Mutations in a nanobody directed at a bacterial PilZ domain protein

The site on this bacterial PilZ domain-containing protein poses a mixed chemical problem. One helix presents small and aliphatic side chains interrupted by a long, charged arginine, and the nearby end of the chain offers both hydrophobic side chains and polar backbone groups. A binder has to cover the nonpolar surface without leaving buried polar groups unpaired. All structures and binding changes described here are computational predictions, not experimental observations.

Target sequence: MTLGVRFRSARDFVLEHATNISRGGIFIQTDDPPPLDTAVQVEIQLPDEVAPVTTNGVVVHRQLAVGGKQPGVGVQFVDSGDDFRDRIDRYMGTLVKD

Starting nanobody sequence: QVQLQESGGGLVQPGGSLRLSCAASGSVSKMIFVGWYRQPPGKQREWVATILGNGNIEYADSVKGRFAISRDNAKNTVYLQMNDLKPEDTAVYYCNALKDSTESWGQGTQVTVSS

This is the structural model for those sequences.
């Protein structure tokens, strides 16, 4: 099962990075959240890049649409390769002055 | 912990201009971003504009072409120039910044656009 997230702005990505990606996970909004412990492939479309970055993950948290919260899942990355981390780190580096 | 202090709010007529300032306690050039949100009366806070550490700038569609964000690294200050103000721009404007995975917020400055 593949879950995708597209970041349209640098600000949105850096907030998710600070909150979750730097800790080895990501929150993915979906109206049909898979069950806990579901193995997934995560596709992350970075702003202004052609190809998404991918990694494997497992669903570790489910959020229901309660109190105005967006429904979705927390995914913990598993077996992330150096390429995935390098692409994330390289993109983050482009957002600050060298 | 970065401390942020906004200033420059006030009452202005439609079509007028204001410049907001956000003074930071640390180097704004070393922050991942500095930006502005606003909270209109009775509404949720909404994003307005962001300047990233590399100087790239992003605007909300509702303000693009009317607002300009800029940064003065020597003064550790970020500005929001607001032109062609409309009644819907009435809000408390908040400065925020992201550094080292920590988001910081100012106390806010009131902007009121009214006849």
């Amino acid at each position: 099962m593949t879950l995708g997230v597209r970041f349209r702005s640098a600000r949105d990505f850096v907030l998710e990075h600070a909150t979750n990606i730097s800790r080895g996970g990501i929150f993915i909004q979906t109206d049909d959240p898979p069950p806990l412990d579901t193995a997934v492939q995560v596709e992350i479309q970075l702003p202004d890049e052609v190809a998404p970055v991918t990694t494997n993950g497992v669903v570790v948290h489910r959020q229901l649409a309660v109190g105005g919260k967006q429904p979705g899942v927390g995914v913990q990355f598993v077996d992330s390769g150096d390429d995935f981390r390098d692409r994330i780190d390289r993109y983050m580096g482009t957002l600050v002055k060298d | 912990q970065v401390q942020l202090q906004e200033s420059g709010g006030g009452l202005v007529q439609p079509g007028g201009s204001l410049r907001l300032s956000c003074a930071a306690s640390g180097s704004v050039s070393k922050m991942i971003f500095v930006g502005w949100y606003r909270q209109p009366p009775g509404k949720q806070r909404e994003w307005v504009a962001t300047i990233l550490g590399n100087g790239n700038i992003e605007y909300a569609d509702s303000v693009k072409g009317r607002f300009a964000i800029s940064r003065d690294n020597a003064k550790n200050t970020v500005y929001l120039q607001m032109n062609d103000l409309k009644p819907e721009d009435t809000a408390v404007y908040y400065c925020n910044a992201l550094k080292d995975s920590t988001e910081s917020w100012g106390q806010g400055t009131q902007v009121t656009v009214s006849s």

Residues are numbered sequentially along each chain, not by an antibody scheme. In the starting model, CDR1, CDR2, CDR3 and several framework residues meet the target helix from A10 to A18, while CDR2 also reaches target T94 and L95. Framework Y37 hydrogen-bonds to target R11, and W47 lies against it. Every mutation is in the nanobody, and each mutant is compared with the parent, the best design up to that point.

N54->F replaces a CDR2 asparagine that hydrogen-bonds to the backbone of target T94, rests against L95 and pairs its own backbone with that of L95. Predicted binding is much weaker, and the model finds no reliable pose. Phenylalanine has no side-chain hydrogen-bonding group, and its ring may be too bulky this close to the target's main chain.

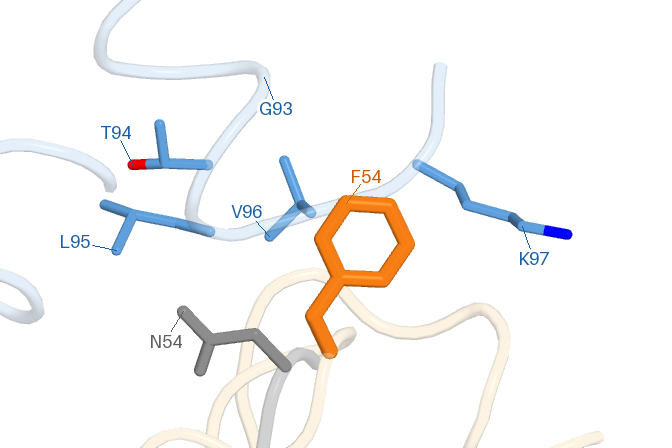
N54->F beside target G93 to K97, with the old side chain in gray, the new one in orange and target residues in blue. Each close-up shows one of several predicted models, with close polar atoms joined by dashes; the text counts only contacts that most of the models share.

I57->T changes a CDR2 residue that has no persistent contact with the target. The modelled interaction gets stronger, and this mutant becomes the parent. Threonine makes no lasting contact either, so the interface does not explain the gain.

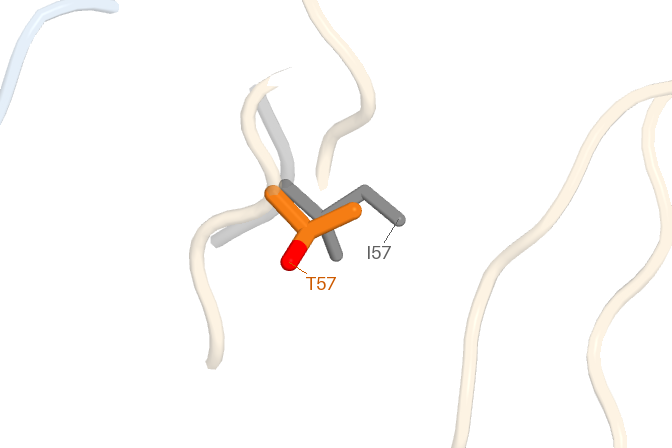
I57->T, with no target residue near enough to be drawn.

I32->S/F33->D alters two CDR1 residues: I32 touches target V14 and V96, and F33 lies against R11, V14 and L15. The pair is predicted to destabilize the complex greatly, leaving its geometry uncertain. Aspartate might in principle pair with the arginine, but two small polar groups are probably poor cover for this largely aliphatic patch. Their individual effects cannot be separated.

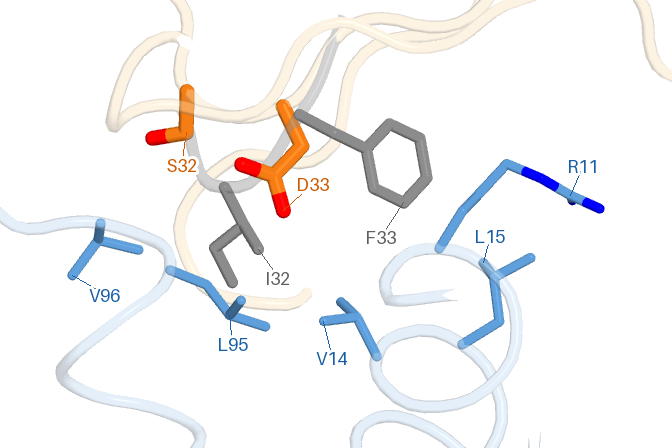
I32->S/F33->D laid onto the parent's pose, with target R11, V14, L15, L95 and V96.

I32->F/N54->Y puts aromatic rings in place of the isoleucine on target V14 and V96 and the asparagine bonded to T94 and L95. The result is a large predicted loss, with no dependable placement of the nanobody. A ring at position 54 was already unfavorable alone, so this mutant says little about F32.

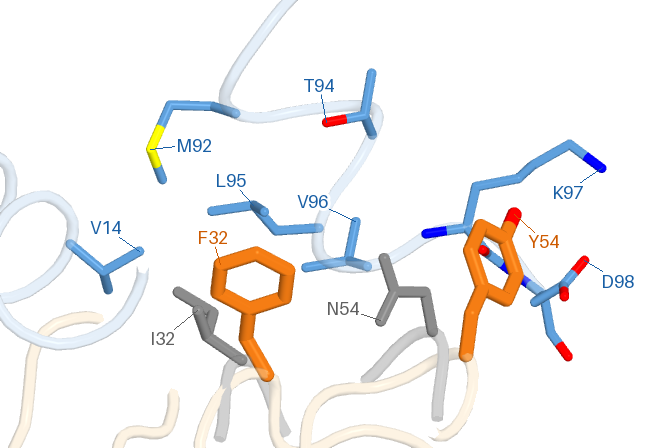
I32->F/N54->Y laid onto the parent's pose, with target V14, M92 and T94 to D98.

I32->Y/N54->Q changes the same two residues, the V14 and V96 contact and the partner of T94 and L95. Predicted binding is reduced. Y32 keeps both valines and adds target M92 and L95, and nanobody S29 gains packing and a backbone hydrogen bond with K97. Q54 retains its contacts with L95 but loses the bond to T94, and nanobody E58 no longer packs against A10. The longer amide may be out of register with T94, although Y32 could also be responsible. A broader interface is not necessarily a better one.

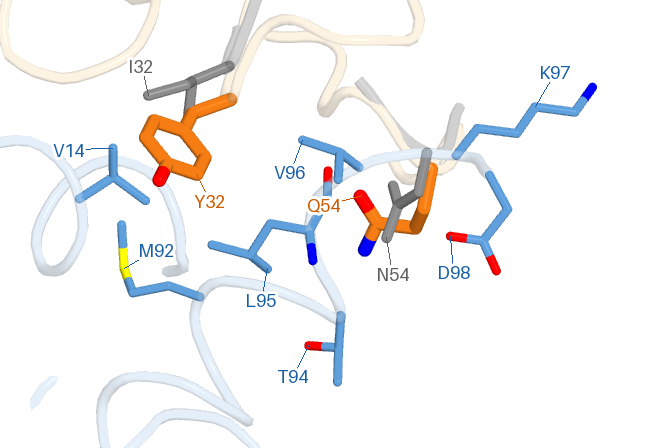
I32->Y/N54->Q with target V14, M92 and T94 to D98.

E58->F replaces a CDR2 glutamate that sits against target S9 and A10 and hydrogen-bonds to the backbone of A10 and R11. The modelled interaction gets far weaker, and no well-defined complex emerges. Backbone NH groups in the first turn of a helix lack partners within it, and the glutamate probably caps them, which a phenyl ring cannot do.

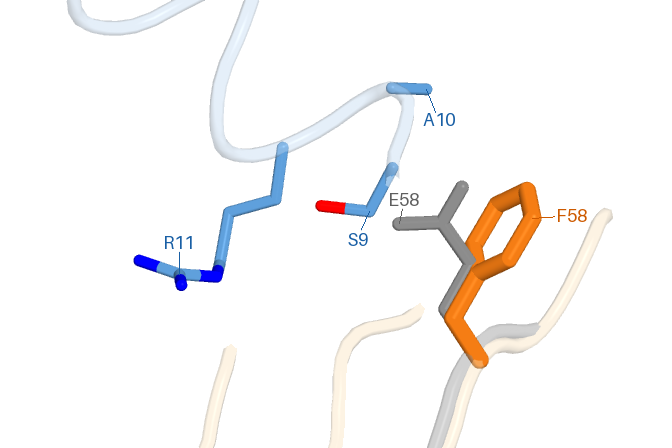
E58->F laid onto the parent's pose, with target S9, A10 and R11.

L52->V shortens a CDR2 side chain that contacts target A10. Predicted binding is greatly reduced, and the pose becomes unreliable. Alanine projects very little from its helix, so the binder may need the reach and shape of leucine to meet it.

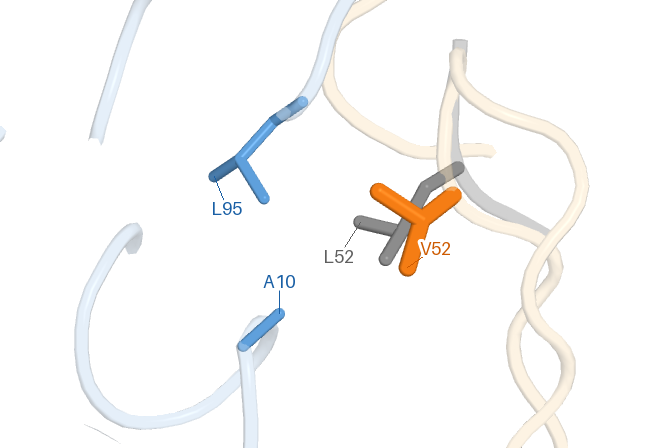
L52->V with target A10 and L95.

L98->P changes a CDR3 leucine that covers target V14 and A18. A large predicted loss follows, and the model cannot settle on a binding mode. Proline offers less nonpolar reach, removes a backbone NH and restricts the loop, any of which could contribute.

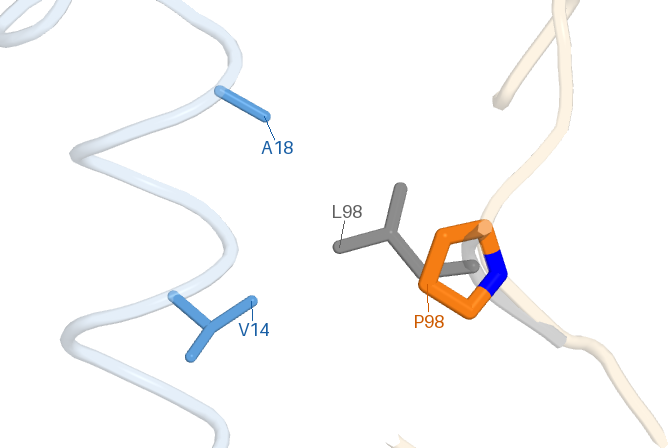
L98->P laid onto the parent's pose, with target V14 and A18.

L52->Y enlarges the side chain facing target A10. Predicted binding is weaker. The tyrosine touches A10, R11 and L95 and hydrogen-bonds to the R11 backbone, while nanobody I32 picks up M92. However, nanobody F33 and T50 both lose R11, and E58 loses S9. The ring appears to make its contacts at its neighbors' expense, which, together with the valine result, suggests a space fitted to leucine.

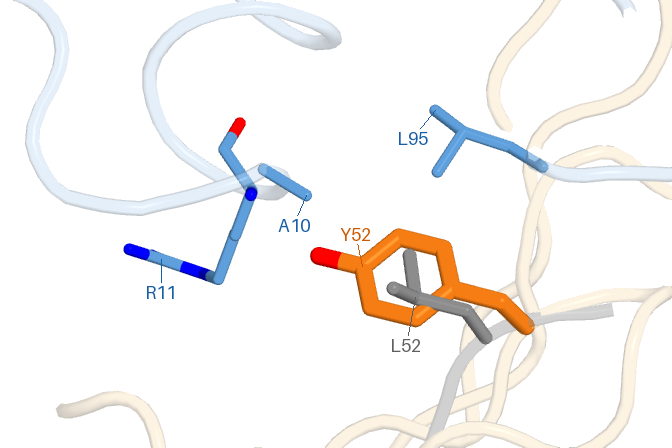
L52->Y with target A10, R11 and L95.

E58->R reverses the charge of the residue bonded to the backbone of target A10 and R11. This is predicted to destabilize the complex severely, and no credible pose remains. Like phenylalanine, arginine cannot accept hydrogen bonds from the backbone through its side chain. It would also put positive charge near the start of the helix and R11.

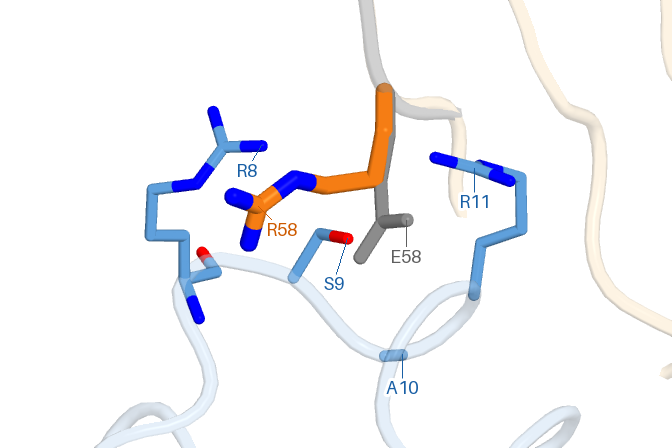
E58->R laid onto the parent's pose, with target R8 to R11.

L52->G/L98->Y changes the leucine on target A10 and the leucine on V14 and A18. Predicted binding is far weaker, with the nanobody's position left unresolved. Glycine removes the side chain that met A10, and tyrosine may crowd the helix, but neither effect is isolated.

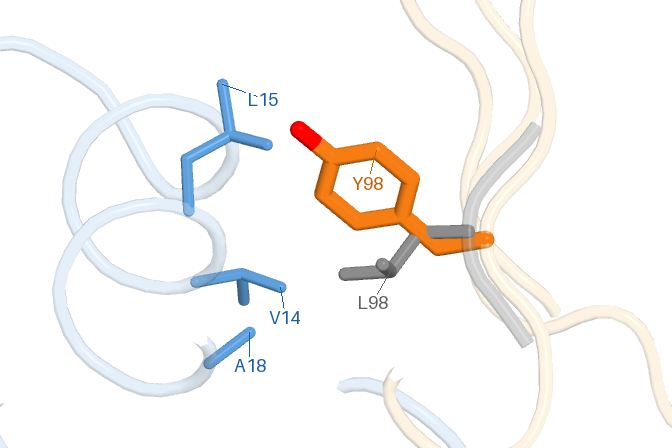
The L98->Y mutation of this pair laid onto the parent's pose, with target V14, L15 and A18.

G53->N/S101->N replaces a CDR2 glycine whose backbone hydrogen-bonds to that of target L95 and a CDR3 serine that touches A18. The predicted gain is large, and both mutations join I57->T in the parent. In place of the glycine's bond to L95, N53 packs against V96 and hydrogen-bonds to the K97 backbone. N101 keeps the A18 contact, and nanobody N54 now also touches V96. A more extensive hold on the end of the target chain is a plausible cause, but neither mutation is tested alone, so the gain belongs to the pair.

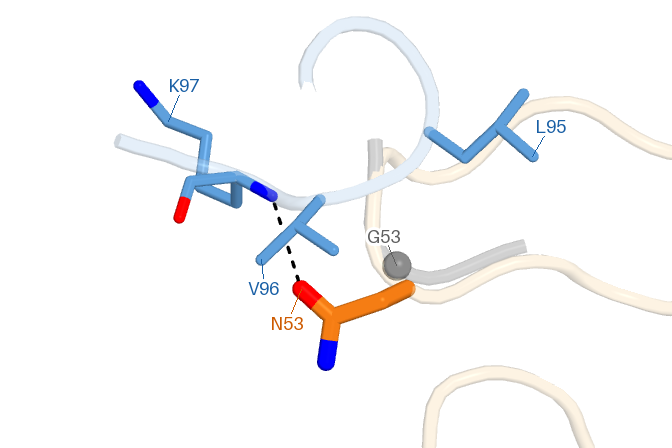
The G53->N mutation of this pair, with target L95, V96 and K97.

T50->V/E58->R removes the hydroxyl from a CDR2 threonine lying against target R11, along with the glutamate bonded to the A10 and R11 backbone. The modelled interaction gets much weaker, and the docking is uncertain. E58->R was comparably damaging alone in an earlier parent, so the effect of V50 is unknown.

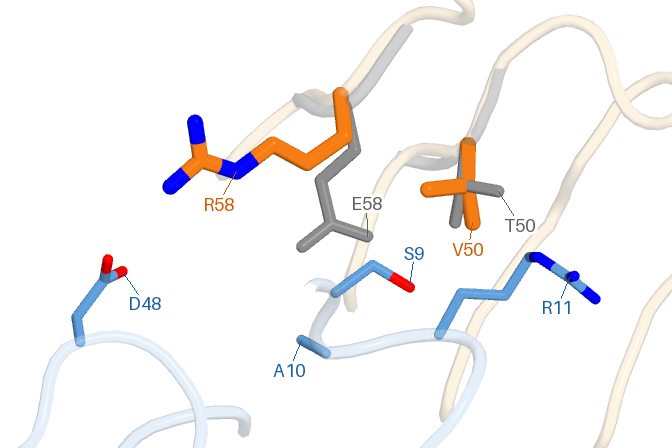
T50->V/E58->R laid onto the parent's pose, with target S9, A10, R11 and D48.

N54->W replaces the asparagine that bonds to target T94 and L95 and packs against L95 and V96. Predicted binding is sharply reduced, and no trustworthy pose is found. As with the other rings placed here, extra nonpolar surface apparently cannot substitute for a compact amide directed at the backbone.

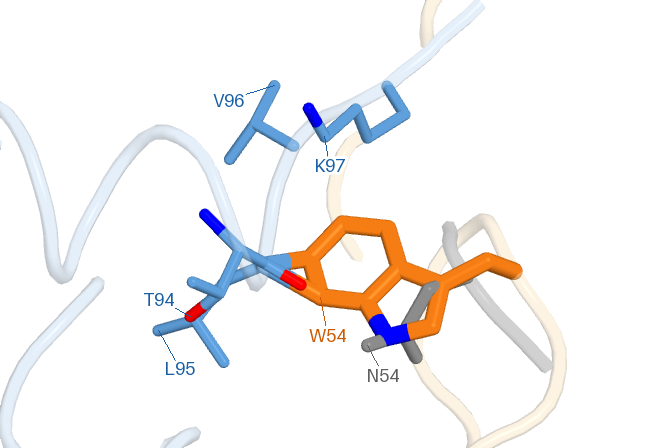
N54->W with target T94 to K97.

F33->L changes the CDR1 ring that contacts target R11, V14 and L15. The mutation is predicted to stabilize the complex and is carried into the parent. Leucine keeps R11 and V14 but gives up L15. The contacts alone do not account for the gain; a smaller side chain that is still nonpolar may fit more easily against the valine and the arginine's aliphatic stem.

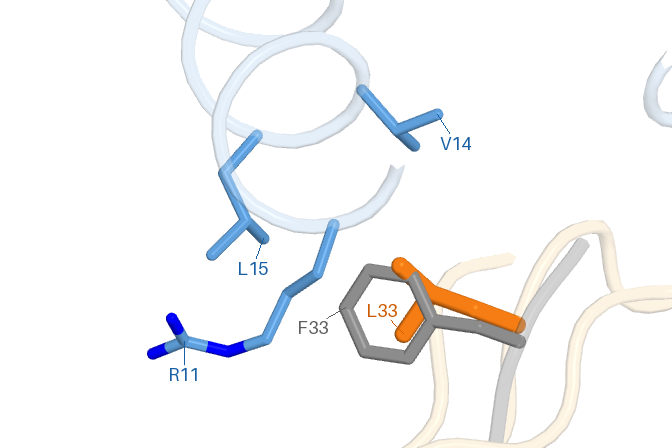
F33->L with target R11, V14 and L15.

T50->D/E58->R puts an acid at the position against target R11 and a base at the position bonded to the A10 and R11 backbone. There is a large predicted loss, and the model has little confidence in any arrangement. Whatever attraction D50 might have for R11 does not make up for R58, probably because the backbone groups are still left without their partner.

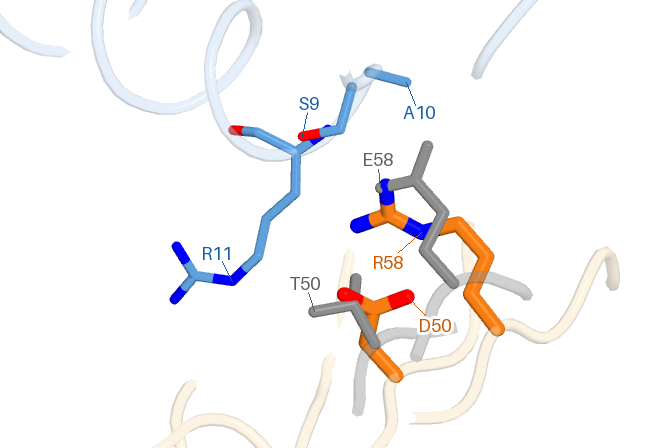
T50->D/E58->R with target S9, A10 and R11.

N54->V substitutes a small branched side chain for the amide that bonds to target T94 and touches L95 and V96. The modelled interaction gets weaker. Valine preserves the backbone pairing and packing with L95 but loses T94 and V96, and nanobody R71 now lies near target K97, a like charge. Both V54 and Q54 keep a pose but lack the T94 bond, which suggests that moderate size preserves the arrangement while asparagine's geometry completes it.

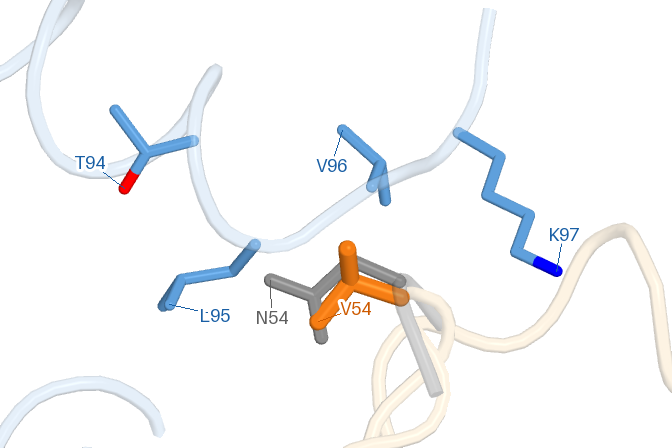
N54->V with target T94 to K97.

The best design overall carries F33->L/G53->N/I57->T/S101->N. Its predicted binding is much stronger than that of the starting nanobody, and its interface is modelled with confidence.

Final nanobody sequence: QVQLQESGGGLVQPGGSLRLSCAASGSVSKMILVGWYRQPPGKQREWVATILNNGNTEYADSVKGRFAISRDNAKNTVYLQMNDLKPEDTAVYYCNALKDNTESWGQGTQVTVSS

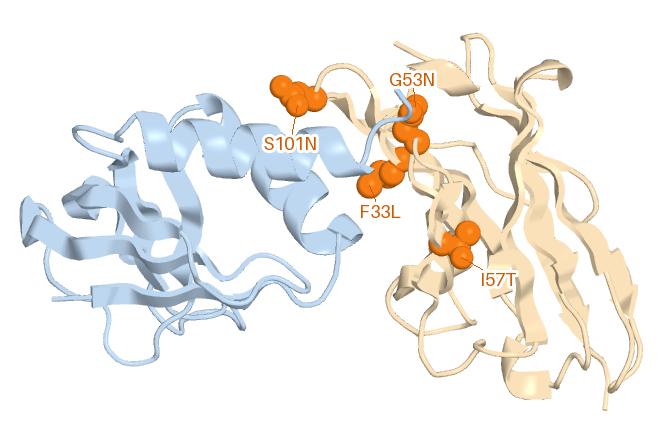
The final complex, with the target in pale blue, the nanobody in pale orange and side chains that differ from the start as orange spheres.

Against this target, the predictions favor precise backbone hydrogen bonding on either side of a modest aliphatic patch. At the start of the target helix, they favor glutamate at nanobody position 58, bonded to the A10 and R11 backbone. At the end of the target chain, they favor asparagine at 54 for T94 and L95, and asparagine at 53, which reaches V96 and K97, in combination with asparagine at 101 on A18. Between these, the preferred design has leucine at 52 on A10, at 33 on R11 and V14, and at 98 on A18, with I32 on V14 and V96. Nanobody Y37, W47 and T50 surround target R11, though none is varied alone, and threonine is favored over isoleucine at 57 without a direct contact.

The predictions argue against aromatic or positive residues at 58, rings or loss of the short amide at 54, smaller or larger side chains at 52, proline at 98, and making 32 and 33 polar together. Bulk that adds contacts while displacing existing ones is also disfavored.